# Editing an antibody against a charged surface of ribosomal protein uL13

The site on bacterial large ribosomal subunit protein uL13 posed a problem of mixed charge. Lysines and arginines lay beside glutamates and an aspartate, with only a few nonpolar side chains among them. A binder had to compensate these groups for the water they lost on contact, while keeping its own charges away from like ones. Every structure and binding outcome described here was computed, and none came from measurement.

Target sequence: MTKKIPIREYVIDAAGQALGRVATQAALRLRGKDQTDFAPHLAPTVTVKVINAGRIKVTPKKLQEKLYRHYTGHPGGLRETTMARLLEKKGWDEVIRKAVYGMLPANRLRAVMMTKLTITE

Starting antibody Fv: VH: QVHLQQSGAELMKPGASVKISCKATGYDFTYILIEWVKQRPGHGLEWLGEIILGNGDAHYNEKFKGKATFTTDTSSNTAYMQLSSLTSEDSAVYYCSRFTLYKGPAYWGQGTSVTVSS VL: DIVMTQATPSIPVTPGESVSISCRSNKSLLSSSGKNYLYWFLQRPGQSPRLLIFRASNRASGVPDRFSGSGSGTAFTLRISRVEAADVGIYFCLQDVDDQETFGAGTKLELK

Predicted complex (target, then binder):
């Protein structure tokens, strides 16, 4: 007989919400801070699903001016892209993941928490 | 549904400039991204760069800076690419494309042949 | 720049066979978000390219399920089961993990 750990699934409807609010809700659920009976040894596995991501409220100004940075691994390899370009190339999946990642504790569990996040547009 | 219609074939002399158009129809969003791709016979595909149709924000392949210039006319939903100082190496088919690479659909223009003859 | 290598320039095939096409990169295509930004296109003679696979393993709309993509990081494979005559053409991989897109040189699938 195999005892399965209960899966707790949270759904966040992103329609009409700002990016930061959606990311905060997702980060809260991924961290498990909303559970009053949390027992780490027996805690349920958490999954978080963001739906309607394509309906997130965003201003034209933010689309044009918010910048995302990454390094290419070369000297002088800092690159920047606008939110508008990132959305066209990689969608709300990448934009939301970057926001959630920045709101999770910088520890070894962050990568595991990110695997529990699912985003649909 | 996006449809991309490119301008017709061009026969050009060395040293001239040429401007290719790409008209987008069936699009409901302001910030669509138009990619430009070069294909020479036997050389495969080369990405030239891209432009956001709604605001003219352009990014170039560094290899083609100074050769290619992208512009837009948002009132007609048309992207343009100008090739300057033409040489025989610019003889190719040029495609515009709308990559929705995250979501899967990609739409391609029919291609514009540019021939540079001495 | 990220260099994409398709080591096999041509693969002869008989209809009904299965075939695999390789694509390798000199740098990882796995983003910090855990996605591989690798894409497969087919170009039939005289036609514009057509997207087959996005983000390494997802079929584009209207692409038959006999096309599948796999791989991660620096090595990727497009598999075509039960090849049909309409599948002949040149297959390209494309990376878009940073802001400088690059194509592989292509692998031509041709009938024996």
């Amino acid at each position: 007989m195999t005892k399965k750990i209960p899966i707790r699934e949270y759904v966040i409807d992103a329609a009409g919400q700002a990016l930061g609010r959606v990311a905060t809700q997702a980060a809260l659920r991924l961290r498990g801070k909303d559970q009053t009976d949390f027992a780490p040894h027996l805690a349920p596995t958490v999954t978080v699903k963001v739906i309607n991501a394509g309906r997130i409220k965003v201003t034209p100004k933010k689309l044009q001016e918010k910048l995302y940075r990454h390094y290419t691994g070369h000297p002088g390899g800092l690159r920047e892209t606008t939110m508008a370009r990132l959305l066209e190339k990689k969608g709300w999946d990448e934009v939301i993941r970057k926001a959630v990642y920045g709101m999770l504790p910088a520890n070894r569990l962050r990568a595991v928490m990110m695997t529990k996040l699912t985003i649909t547009e | 549904q996006v449809h991309l219609q490119q301008s017709g074939a061009e026969l050009m002399k060395p040293g001239a400039s040429v401007k290719i158009s790409c008209k987008a129809t069936g699009y409901d969003f302001t910030y669509i991204l138009i990619e430009w791709v070069k294909q020479r016979p036997g050389h495969g595909l080369e990405w030239l760069g891209e432009i956001i149709l709604g605001n003219g924000d352009a990014h170039y392949n560094e290899k083609f800076k100074g050769k290619a210039t992208f512009t837009t006319d948002t009132s007609s939903n048309t992207a343009y690419m100008q090739l300057s100082s033409l040489t025989s190496e610019d003889s190719a088919v040029y495609y515009c494309s709308r990559f929705t690479l995250y979501k899967g659909p990609a739409y391609w223009g029919q291609g514009t042949s540019v021939t540079v003859s001495s | 720049d990220i260099v994409m290598t398709q080591a096999t320039p041509s693969i002869p095939v008989t209809p009904g066979e299965s075939v695999s096409i390789s694509c390798r990169s000199n740098k990882s295509l796995l983003s910090s978000s855990g996605k591989n930004y690798l894409y497969w296109f087919l170009q039939r003679p005289g036609q514009s390219p057509r997207l087959l696979i996005f983000r390494a393993s997802n079929r584009a709309s209207g692409v038959p399920d006999r096309f599948s993509g796999s791989g991660s990081g620096t090595a990727f494979t497009l598999r075509i089961s039960r090849v049909e005559a309409a599948d002949v053409g040149i297959y390209f991989c494309l990376q878009d993990v940073d802001d400088q897109e690059t194509f592989g040189a292509g692998t031509k699938l041709e009938l024996k």

Residues were numbered sequentially along each chain, without an antibody numbering scheme. Each candidate was built from, and compared with, the best design so far, called the reference.

## 1. Light-chain Tyr37 and Asp99

Editing light-chain Tyr37 to Phe and Asp99 to Ser was predicted to make the antibody hold the target far less tightly. In the starting design, Tyr37 in CDR-L1 lay against target Lys90 and hydrogen-bonded to target Glu94, while Asp99 in CDR-L3 formed a salt bridge with target Arg79. The edits removed both the hydroxyl and the charge. No reliable complex was obtained, so their effects could not be separated, and the starting design remained the reference.

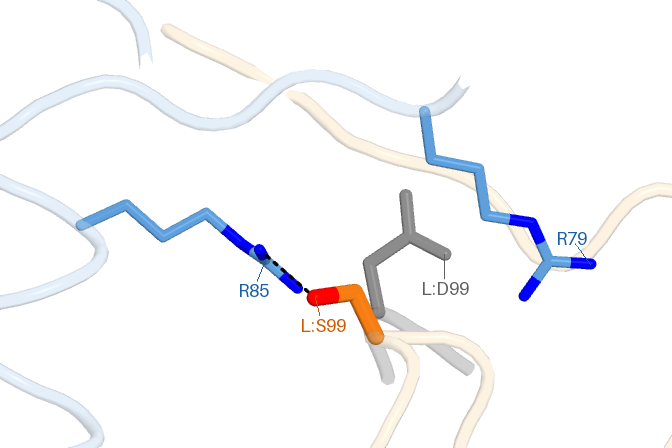
Light-chain Asp99 to Ser is shown with target Arg79 and Arg85, with the old side chain gray, the new one orange and target residues blue. These views use one predicted model apiece and draw its polar contacts as dashes; the text counts only contacts that most of the models share.

## 2. Heavy-chain Tyr27 and light-chain Tyr37

Following the edits of heavy-chain Tyr27 to Phe and light-chain Tyr37 to Trp, predicted binding was essentially unaltered. Heavy-chain position 27 made no persistent target contact with either ring. Trp37 still rested against target Lys90 but lost the hydrogen bond to target Glu94. That bond therefore appeared dispensable, which cast some suspicion on the Asp99 edit in candidate 1. Neither edit was kept.

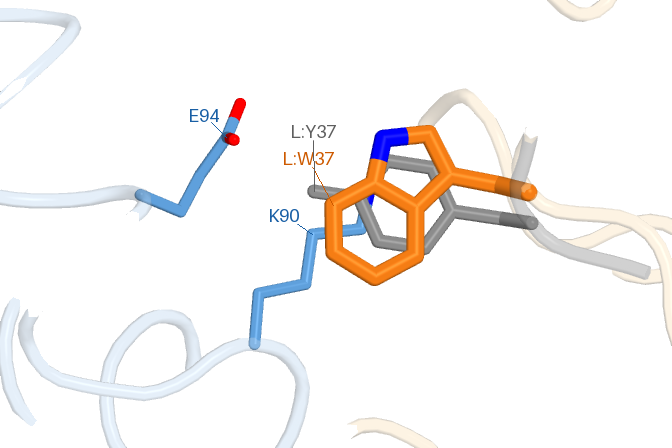
Light-chain Tyr37 to Trp is shown with target Lys90 and Glu94.

## 3. Heavy-chain Tyr31 and Asn55

With heavy-chain Tyr31 to Phe and Asn55 to Asp, modelled binding paralleled that of the reference. Tyr31 in CDR-H1 had contacted target Leu63 and hydrogen-bonded to target Gln64. Phe31 gave up the bond but lay across target Pro60, Leu63, Gln64 and Ala84, so broader packing may have offset the loss. Position 55 in CDR-H2 only grazed target Gln64, whether as amide or acid. The reference was unchanged.

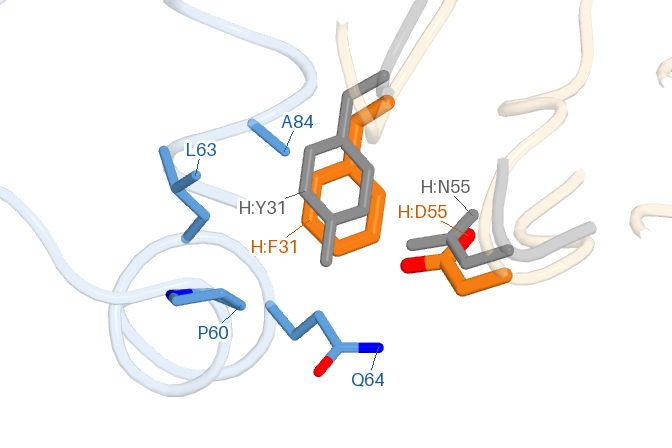
Heavy-chain Tyr31 to Phe and Asn55 to Asp are shown with target Pro60, Leu63, Gln64 and Ala84.

## 4. Heavy-chain Ile32 and light-chain Asp98 and Asp99

Heavy-chain Ile32 to Ser, combined with light-chain Asp98 to Arg and Asp99 to Arg, had a strongly unfavorable effect on predicted binding. Ile32 and Asp98 had made only marginal contact with target Glu88 and His70, respectively, whereas Asp99 had paired with target Arg79. The candidate could not be placed on the target with confidence and was discarded. Repulsion was a plausible cause, since the edits turned an acidic part of CDR-L3 basic opposite a target arginine.

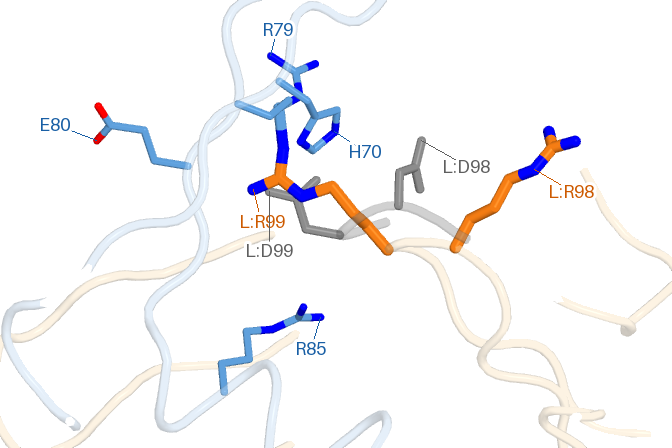
Light-chain Asp98 to Arg and Asp99 to Arg are shown with target His70, Arg79, Glu80 and Arg85.

## 5. Heavy-chain Glu35 and Ile52 and light-chain Asp96

Upon editing heavy-chain Glu35 to Pro and Ile52 to Leu, with light-chain Asp96 to Leu, the complex was predicted to form about as readily as before. Glu35 and Asp96 both lost their salt bridges to target Lys89, while Leu52 covered target Ala84 and Arg85 as isoleucine had. In CDR-H3, Phe99 gained contact with target Lys89, and Leu101 with target Leu87 and Glu88.

This packing may have compensated for the lost ion pairs. The lysine may also have had more acidic partners than it needed, as heavy-chain Glu50 and light-chain Glu101 were still present. The edits were not retained.

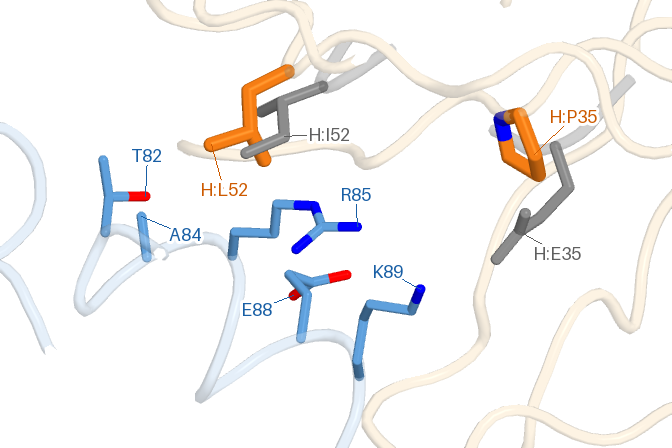
Heavy-chain Ile52 to Leu and Glu35 to Pro are shown with target Thr82, Ala84, Arg85, Glu88 and Lys89.

## 6. Heavy-chain Ile52 and light-chain Gln100

For heavy-chain Ile52 to Leu with light-chain Gln100 to Thr, binding was expected to be stronger than that of the reference. Leu52 again lay on target Ala84 and Arg85, and Thr100 lost the glutamine's glancing contact with target Arg79. These local contacts did not explain the gain.

The antibody did, however, shift on the target. Heavy-chain Asp57 now met target Thr82 and Arg85 and hydrogen-bonded to the Thr82 backbone, while heavy-chain Tyr102 left target Lys90 and Gly91. The new seating may have been responsible, but neither edit could be credited alone. Both were carried forward as the new reference.

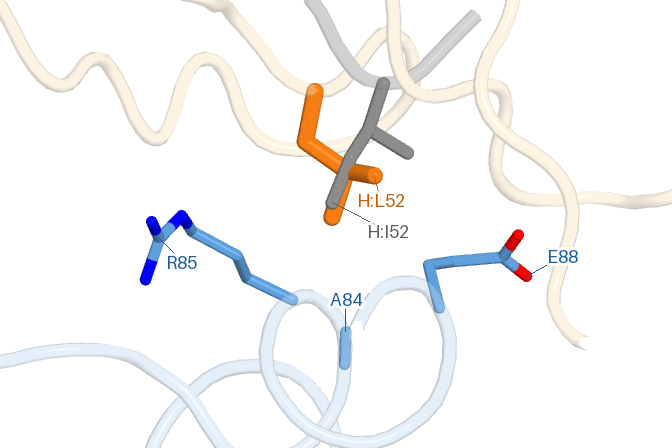
Heavy-chain Ile52 to Leu is shown with target Ala84, Arg85 and Glu88.

## 7. Heavy-chain Tyr31 and Arg98

Editing heavy-chain Tyr31 to Gln and Arg98 to Gly made the antibody a much weaker predicted binder. Tyr31 had covered target Leu63 and Ala84 and hydrogen-bonded to target Gln64, while Arg98 only brushed target Glu88 in this reference. No dependable binding mode emerged, and the candidate was dropped.

The earlier tolerance of phenylalanine suggested that the ring at position 31 mattered more than its polar tip. Alternatively, glycine at the base of CDR-H3 may have loosened that loop.

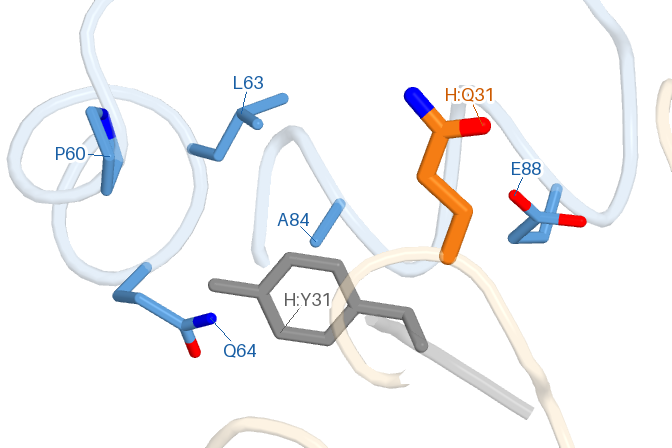
Heavy-chain Tyr31 to Gln is shown with target Pro60, Leu63, Gln64, Ala84 and Glu88.

## 8. Heavy-chain Leu101 and light-chain Lys35 and Asp96

Following heavy-chain Leu101 to Ser, with light-chain Lys35 to Gln and Asp96 to Val, predicted binding was greatly enhanced. Leu101 had rested on target Gly91, whereas Ser101 lay against target Lys90 and formed a main-chain hydrogen bond with the backbone of target Glu88. The smaller side chain may have let CDR-H3 settle closer to the end of this helix.

In the light chain, Gln35 lost the salt bridge to target Asp93. Val96 lost the one to target Lys89 but kept a backbone hydrogen bond to target Lys90. Elsewhere, heavy-chain Tyr31 and Leu52 gained contact with target Glu88, and heavy-chain Asn55 hydrogen-bonded to target Gln64. Closer fit apparently outweighed the lost ion pairs, although no edit was isolated. All three entered the new reference.

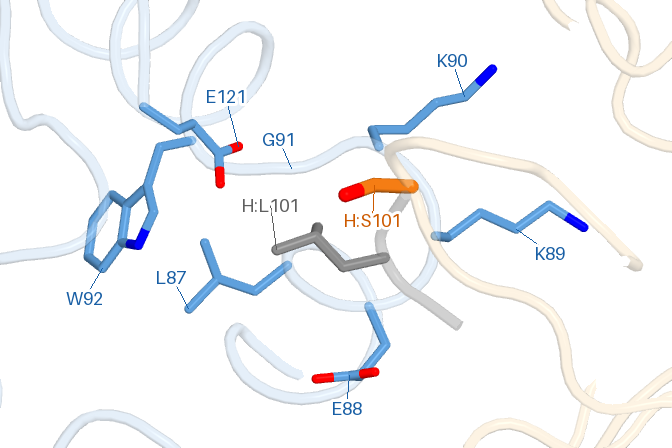
Heavy-chain Leu101 to Ser is shown with target Leu87 through Trp92 and Glu121.

## 9. Heavy-chain Gly54 and Ser101

With heavy-chain Gly54 to Asn and Ser101 to Asp, modelled binding fell far short of the reference. Asp101 kept the main-chain bond to target Glu88 but placed a negative charge near that glutamate, a likely source of repulsion. Asn54 lost the glycine's slight contact with target Gln64. Nearby, heavy-chain Leu52 withdrew from target Ala84 and Glu88, and heavy-chain Asn55 lost its bond to target Gln64, so disturbance of CDR-H2 may also have contributed. Neither edit was kept.

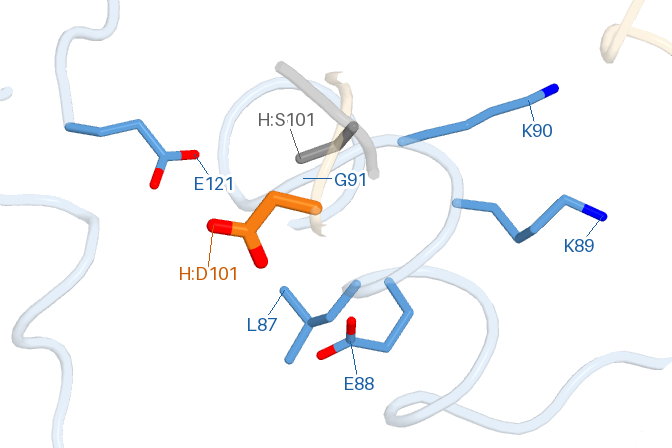
Heavy-chain Ser101 to Asp is shown with target Leu87 through Gly91 and Glu121.

## 10. Heavy-chain Leu52 and Asn55

The predicted effect of heavy-chain Leu52 to Arg and Asn55 to Asp on binding was highly unfavorable. Arg52 formed a salt bridge with target Glu88 but gave up the leucine's contacts with target Ala84 and Arg85. Asp55 lost the asparagine's hydrogen bonds to target Gln64 and Thr82, and heavy-chain Tyr31 came away from target Leu63, Gln64 and Ala84.

The new ion pair seemed a poor exchange for these contacts. Asp55 had been tolerated in candidate 3, but that position had then scarcely engaged the target. The reference stood.

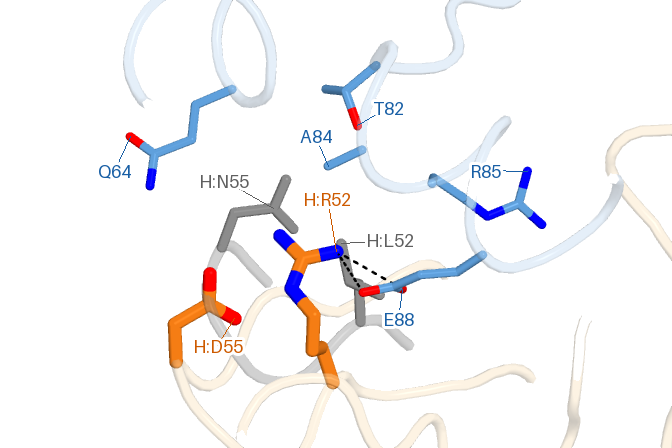
Heavy-chain Leu52 to Arg and Asn55 to Asp are shown with target Gln64, Thr82, Ala84, Arg85 and Glu88.

## 11. Heavy-chain Leu33 and Thr100

Upon editing heavy-chain Leu33 to His and Thr100 to Ser, the complex was predicted to form far less readily. Leu33 in CDR-H1 had lain against target Glu88 and Lys89, whereas His33 left the lysine and contacted target Ala84, Arg85 and Glu88. The antibody shifted, taking heavy-chain Tyr31 off target Ala84 and Glu88 and reducing contact between heavy-chain Glu50 and target Lys89. Position 100 remained at the edge of target Glu88, making the histidine ring the likelier cause. The candidate was not retained.

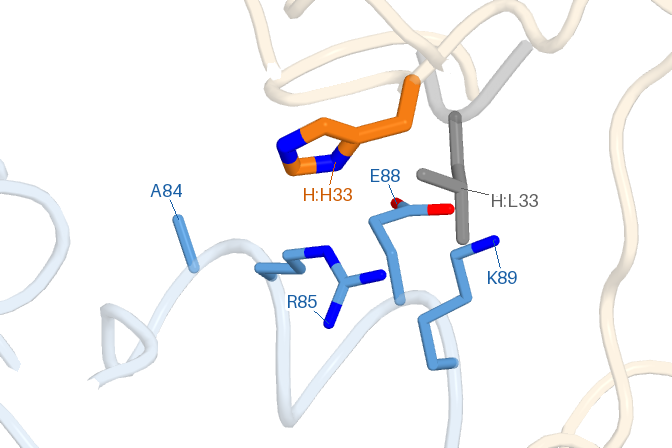
Heavy-chain Leu33 to His is shown with target Ala84, Arg85, Glu88 and Lys89.

## 12. Heavy-chain Ser101 and light-chain Asn58 and Val97

For heavy-chain Ser101 to Leu with light-chain Asn58 to Glu and Val97 to Gln, binding was expected to be much weaker than that of the reference. The restored leucine lost the main-chain bond to target Glu88 and only skimmed target Leu87, Glu88 and Gly91. Light-chain position 58 stayed clear of the target, and Gln97 gained a backbone hydrogen bond to target Lys90.

The contacts that heavy-chain Tyr31, Leu52 and Asn55 had gained in candidate 8 disappeared. This reversal supported a role for Ser101, though the accompanying edits left it unproven. The reference was kept.

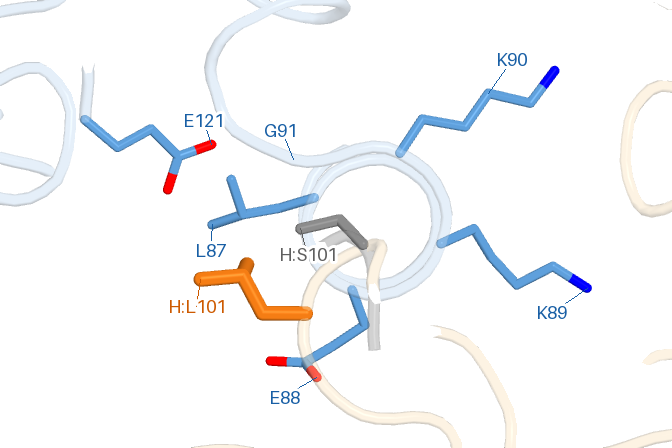
Heavy-chain Ser101 to Leu is shown with target Leu87 through Gly91 and Glu121.

## 13. Heavy-chain Leu52, Gly54 and Phe99

Editing heavy-chain Leu52 to Met, Gly54 to Leu and Phe99 to Trp made the modelled antibody bind less tightly. Met52 only grazed target Ala84, where leucine had spanned target Ala84, Arg85 and Glu88. Leu54 remained marginal to target Gln64, and Trp99 preserved contact with target Lys89. Heavy-chain Tyr102 gained a main-chain bond to target Glu88, but heavy-chain Asn55 lost its bond to target Thr82. A looser fit of CDR-H2 was a reasonable explanation, and the edits were discarded.

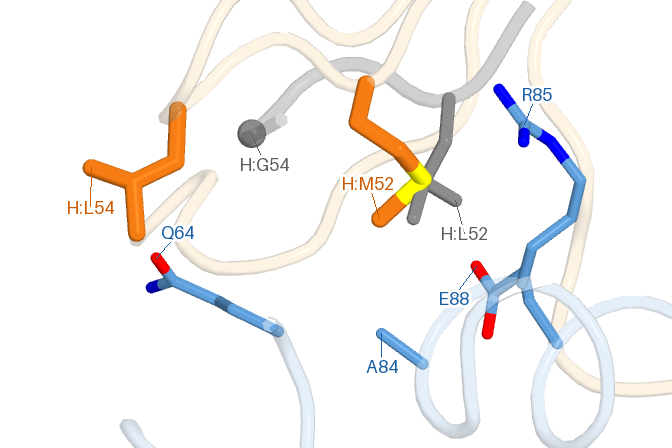
Heavy-chain Leu52 to Met and Gly54 to Leu are shown with target Gln64, Ala84, Arg85 and Glu88.

## 14. Heavy-chain Leu33 and His59 and light-chain Val97

Following heavy-chain Leu33 to Ser and His59 to Thr, with light-chain Val97 to Asp, predicted binding was sharply reduced. Leu33 had covered target Glu88 and Lys89. His59 in CDR-H2 had hydrogen-bonded to the backbone of target Glu80 and lain against target Thr81 and Arg85, while Val97 had only slight contact with target Lys90. The shorter heavy-chain side chains probably could not reach as far, but no credible complex was available to confirm this. The reference was unchanged.

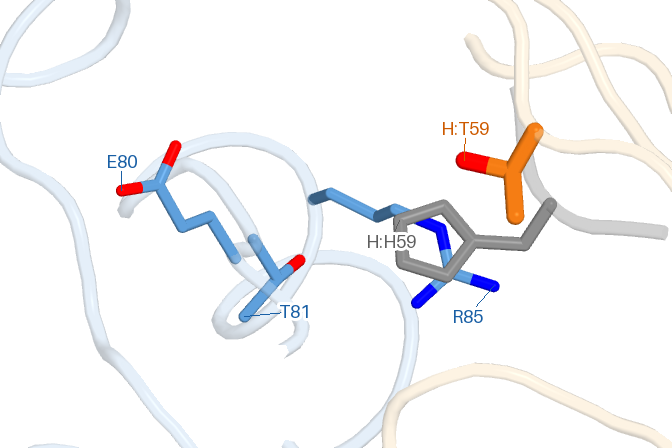
Heavy-chain His59 to Thr is shown with target Glu80, Thr81 and Arg85.

## 15. Heavy-chain Leu33 and Gly54

With heavy-chain Leu33 to Phe and Gly54 to Leu, computed binding was far poorer than that of the reference. Like histidine, Phe33 left target Lys89 for target Ala84, Arg85 and Glu88. The antibody again shifted, with the same losses at heavy-chain Tyr31 and Glu50. That a polar and a nonpolar ring behaved alike pointed to shape as the problem. Leu54, like the glycine, hardly met target Gln64, though an effect on the loop could not be excluded. Neither edit was kept.

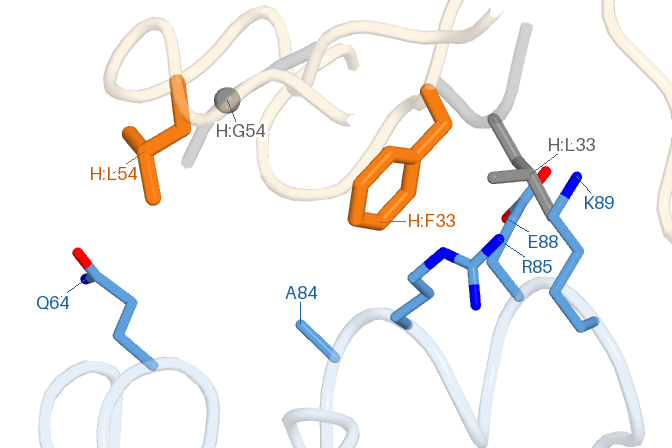
Heavy-chain Leu33 to Phe and Gly54 to Leu are shown with target Gln64, Ala84, Arg85, Glu88 and Lys89.

## The resulting design

Candidate 8 was the best overall. It carried heavy-chain Ile52 to Leu and Leu101 to Ser, and light-chain Lys35 to Gln, Asp96 to Val and Gln100 to Thr. Its predicted binding was far stronger than that of the starting design, although confidence in the modelled interface was only moderate.

Final antibody Fv: VH: QVHLQQSGAELMKPGASVKISCKATGYDFTYILIEWVKQRPGHGLEWLGEILLGNGDAHYNEKFKGKATFTTDTSSNTAYMQLSSLTSEDSAVYYCSRFTSYKGPAYWGQGTSVTVSS VL: DIVMTQATPSIPVTPGESVSISCRSNKSLLSSSGQNYLYWFLQRPGQSPRLLIFRASNRASGVPDRFSGSGSGTAFTLRISRVEAADVGIYFCLQVVDDTETFGAGTKLELK

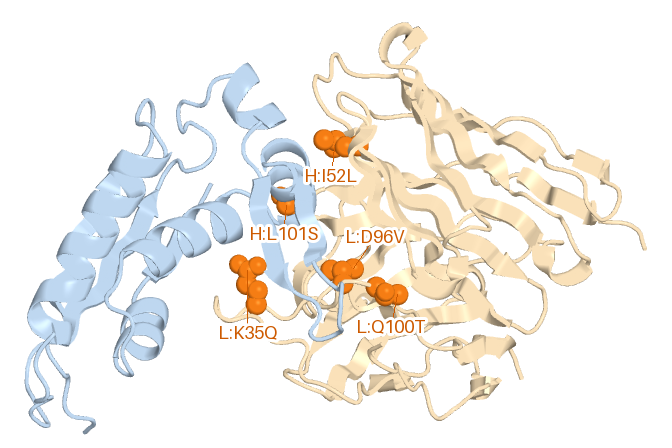
The whole final complex is shown with the target pale blue, the antibody pale orange and the side chains that differ from the start as orange spheres.

## What the predictions favored

The interface centered on the target helix from Ala84 to Lys90. In the heavy chain, the predictions favored an aromatic ring at position 31 over target Leu63 and Ala84, leucine at 33 against target Glu88 and Lys89, and leucine at 52 over target Ala84, Arg85 and Glu88. A small, uncharged serine at heavy-chain position 101 accompanied backbone pairing with target Glu88.

Polar contacts surrounded this core. Heavy-chain Asn55, Asp57 and His59 hydrogen-bonded to target Gln64 and the strand from Glu80 to Thr82. Heavy-chain Glu35 and Glu50 and light-chain Glu101 countered target Lys89, with Glu50 also reaching target Arg85. Light-chain Asp99, which finally bonded to target His70, appeared worth keeping.

The predictions disfavored candidates with rings or serine at heavy-chain position 33, arginine or methionine at 52, larger residues at 54, or aspartate or leucine in place of Ser101, as well as those with arginines in CDR-L3 near target Arg79. Because edits always came in groups, these preferences remained inferences. Overall, the models favored close packing and hydrogen bonding along the helix over the pursuit of every available salt bridge.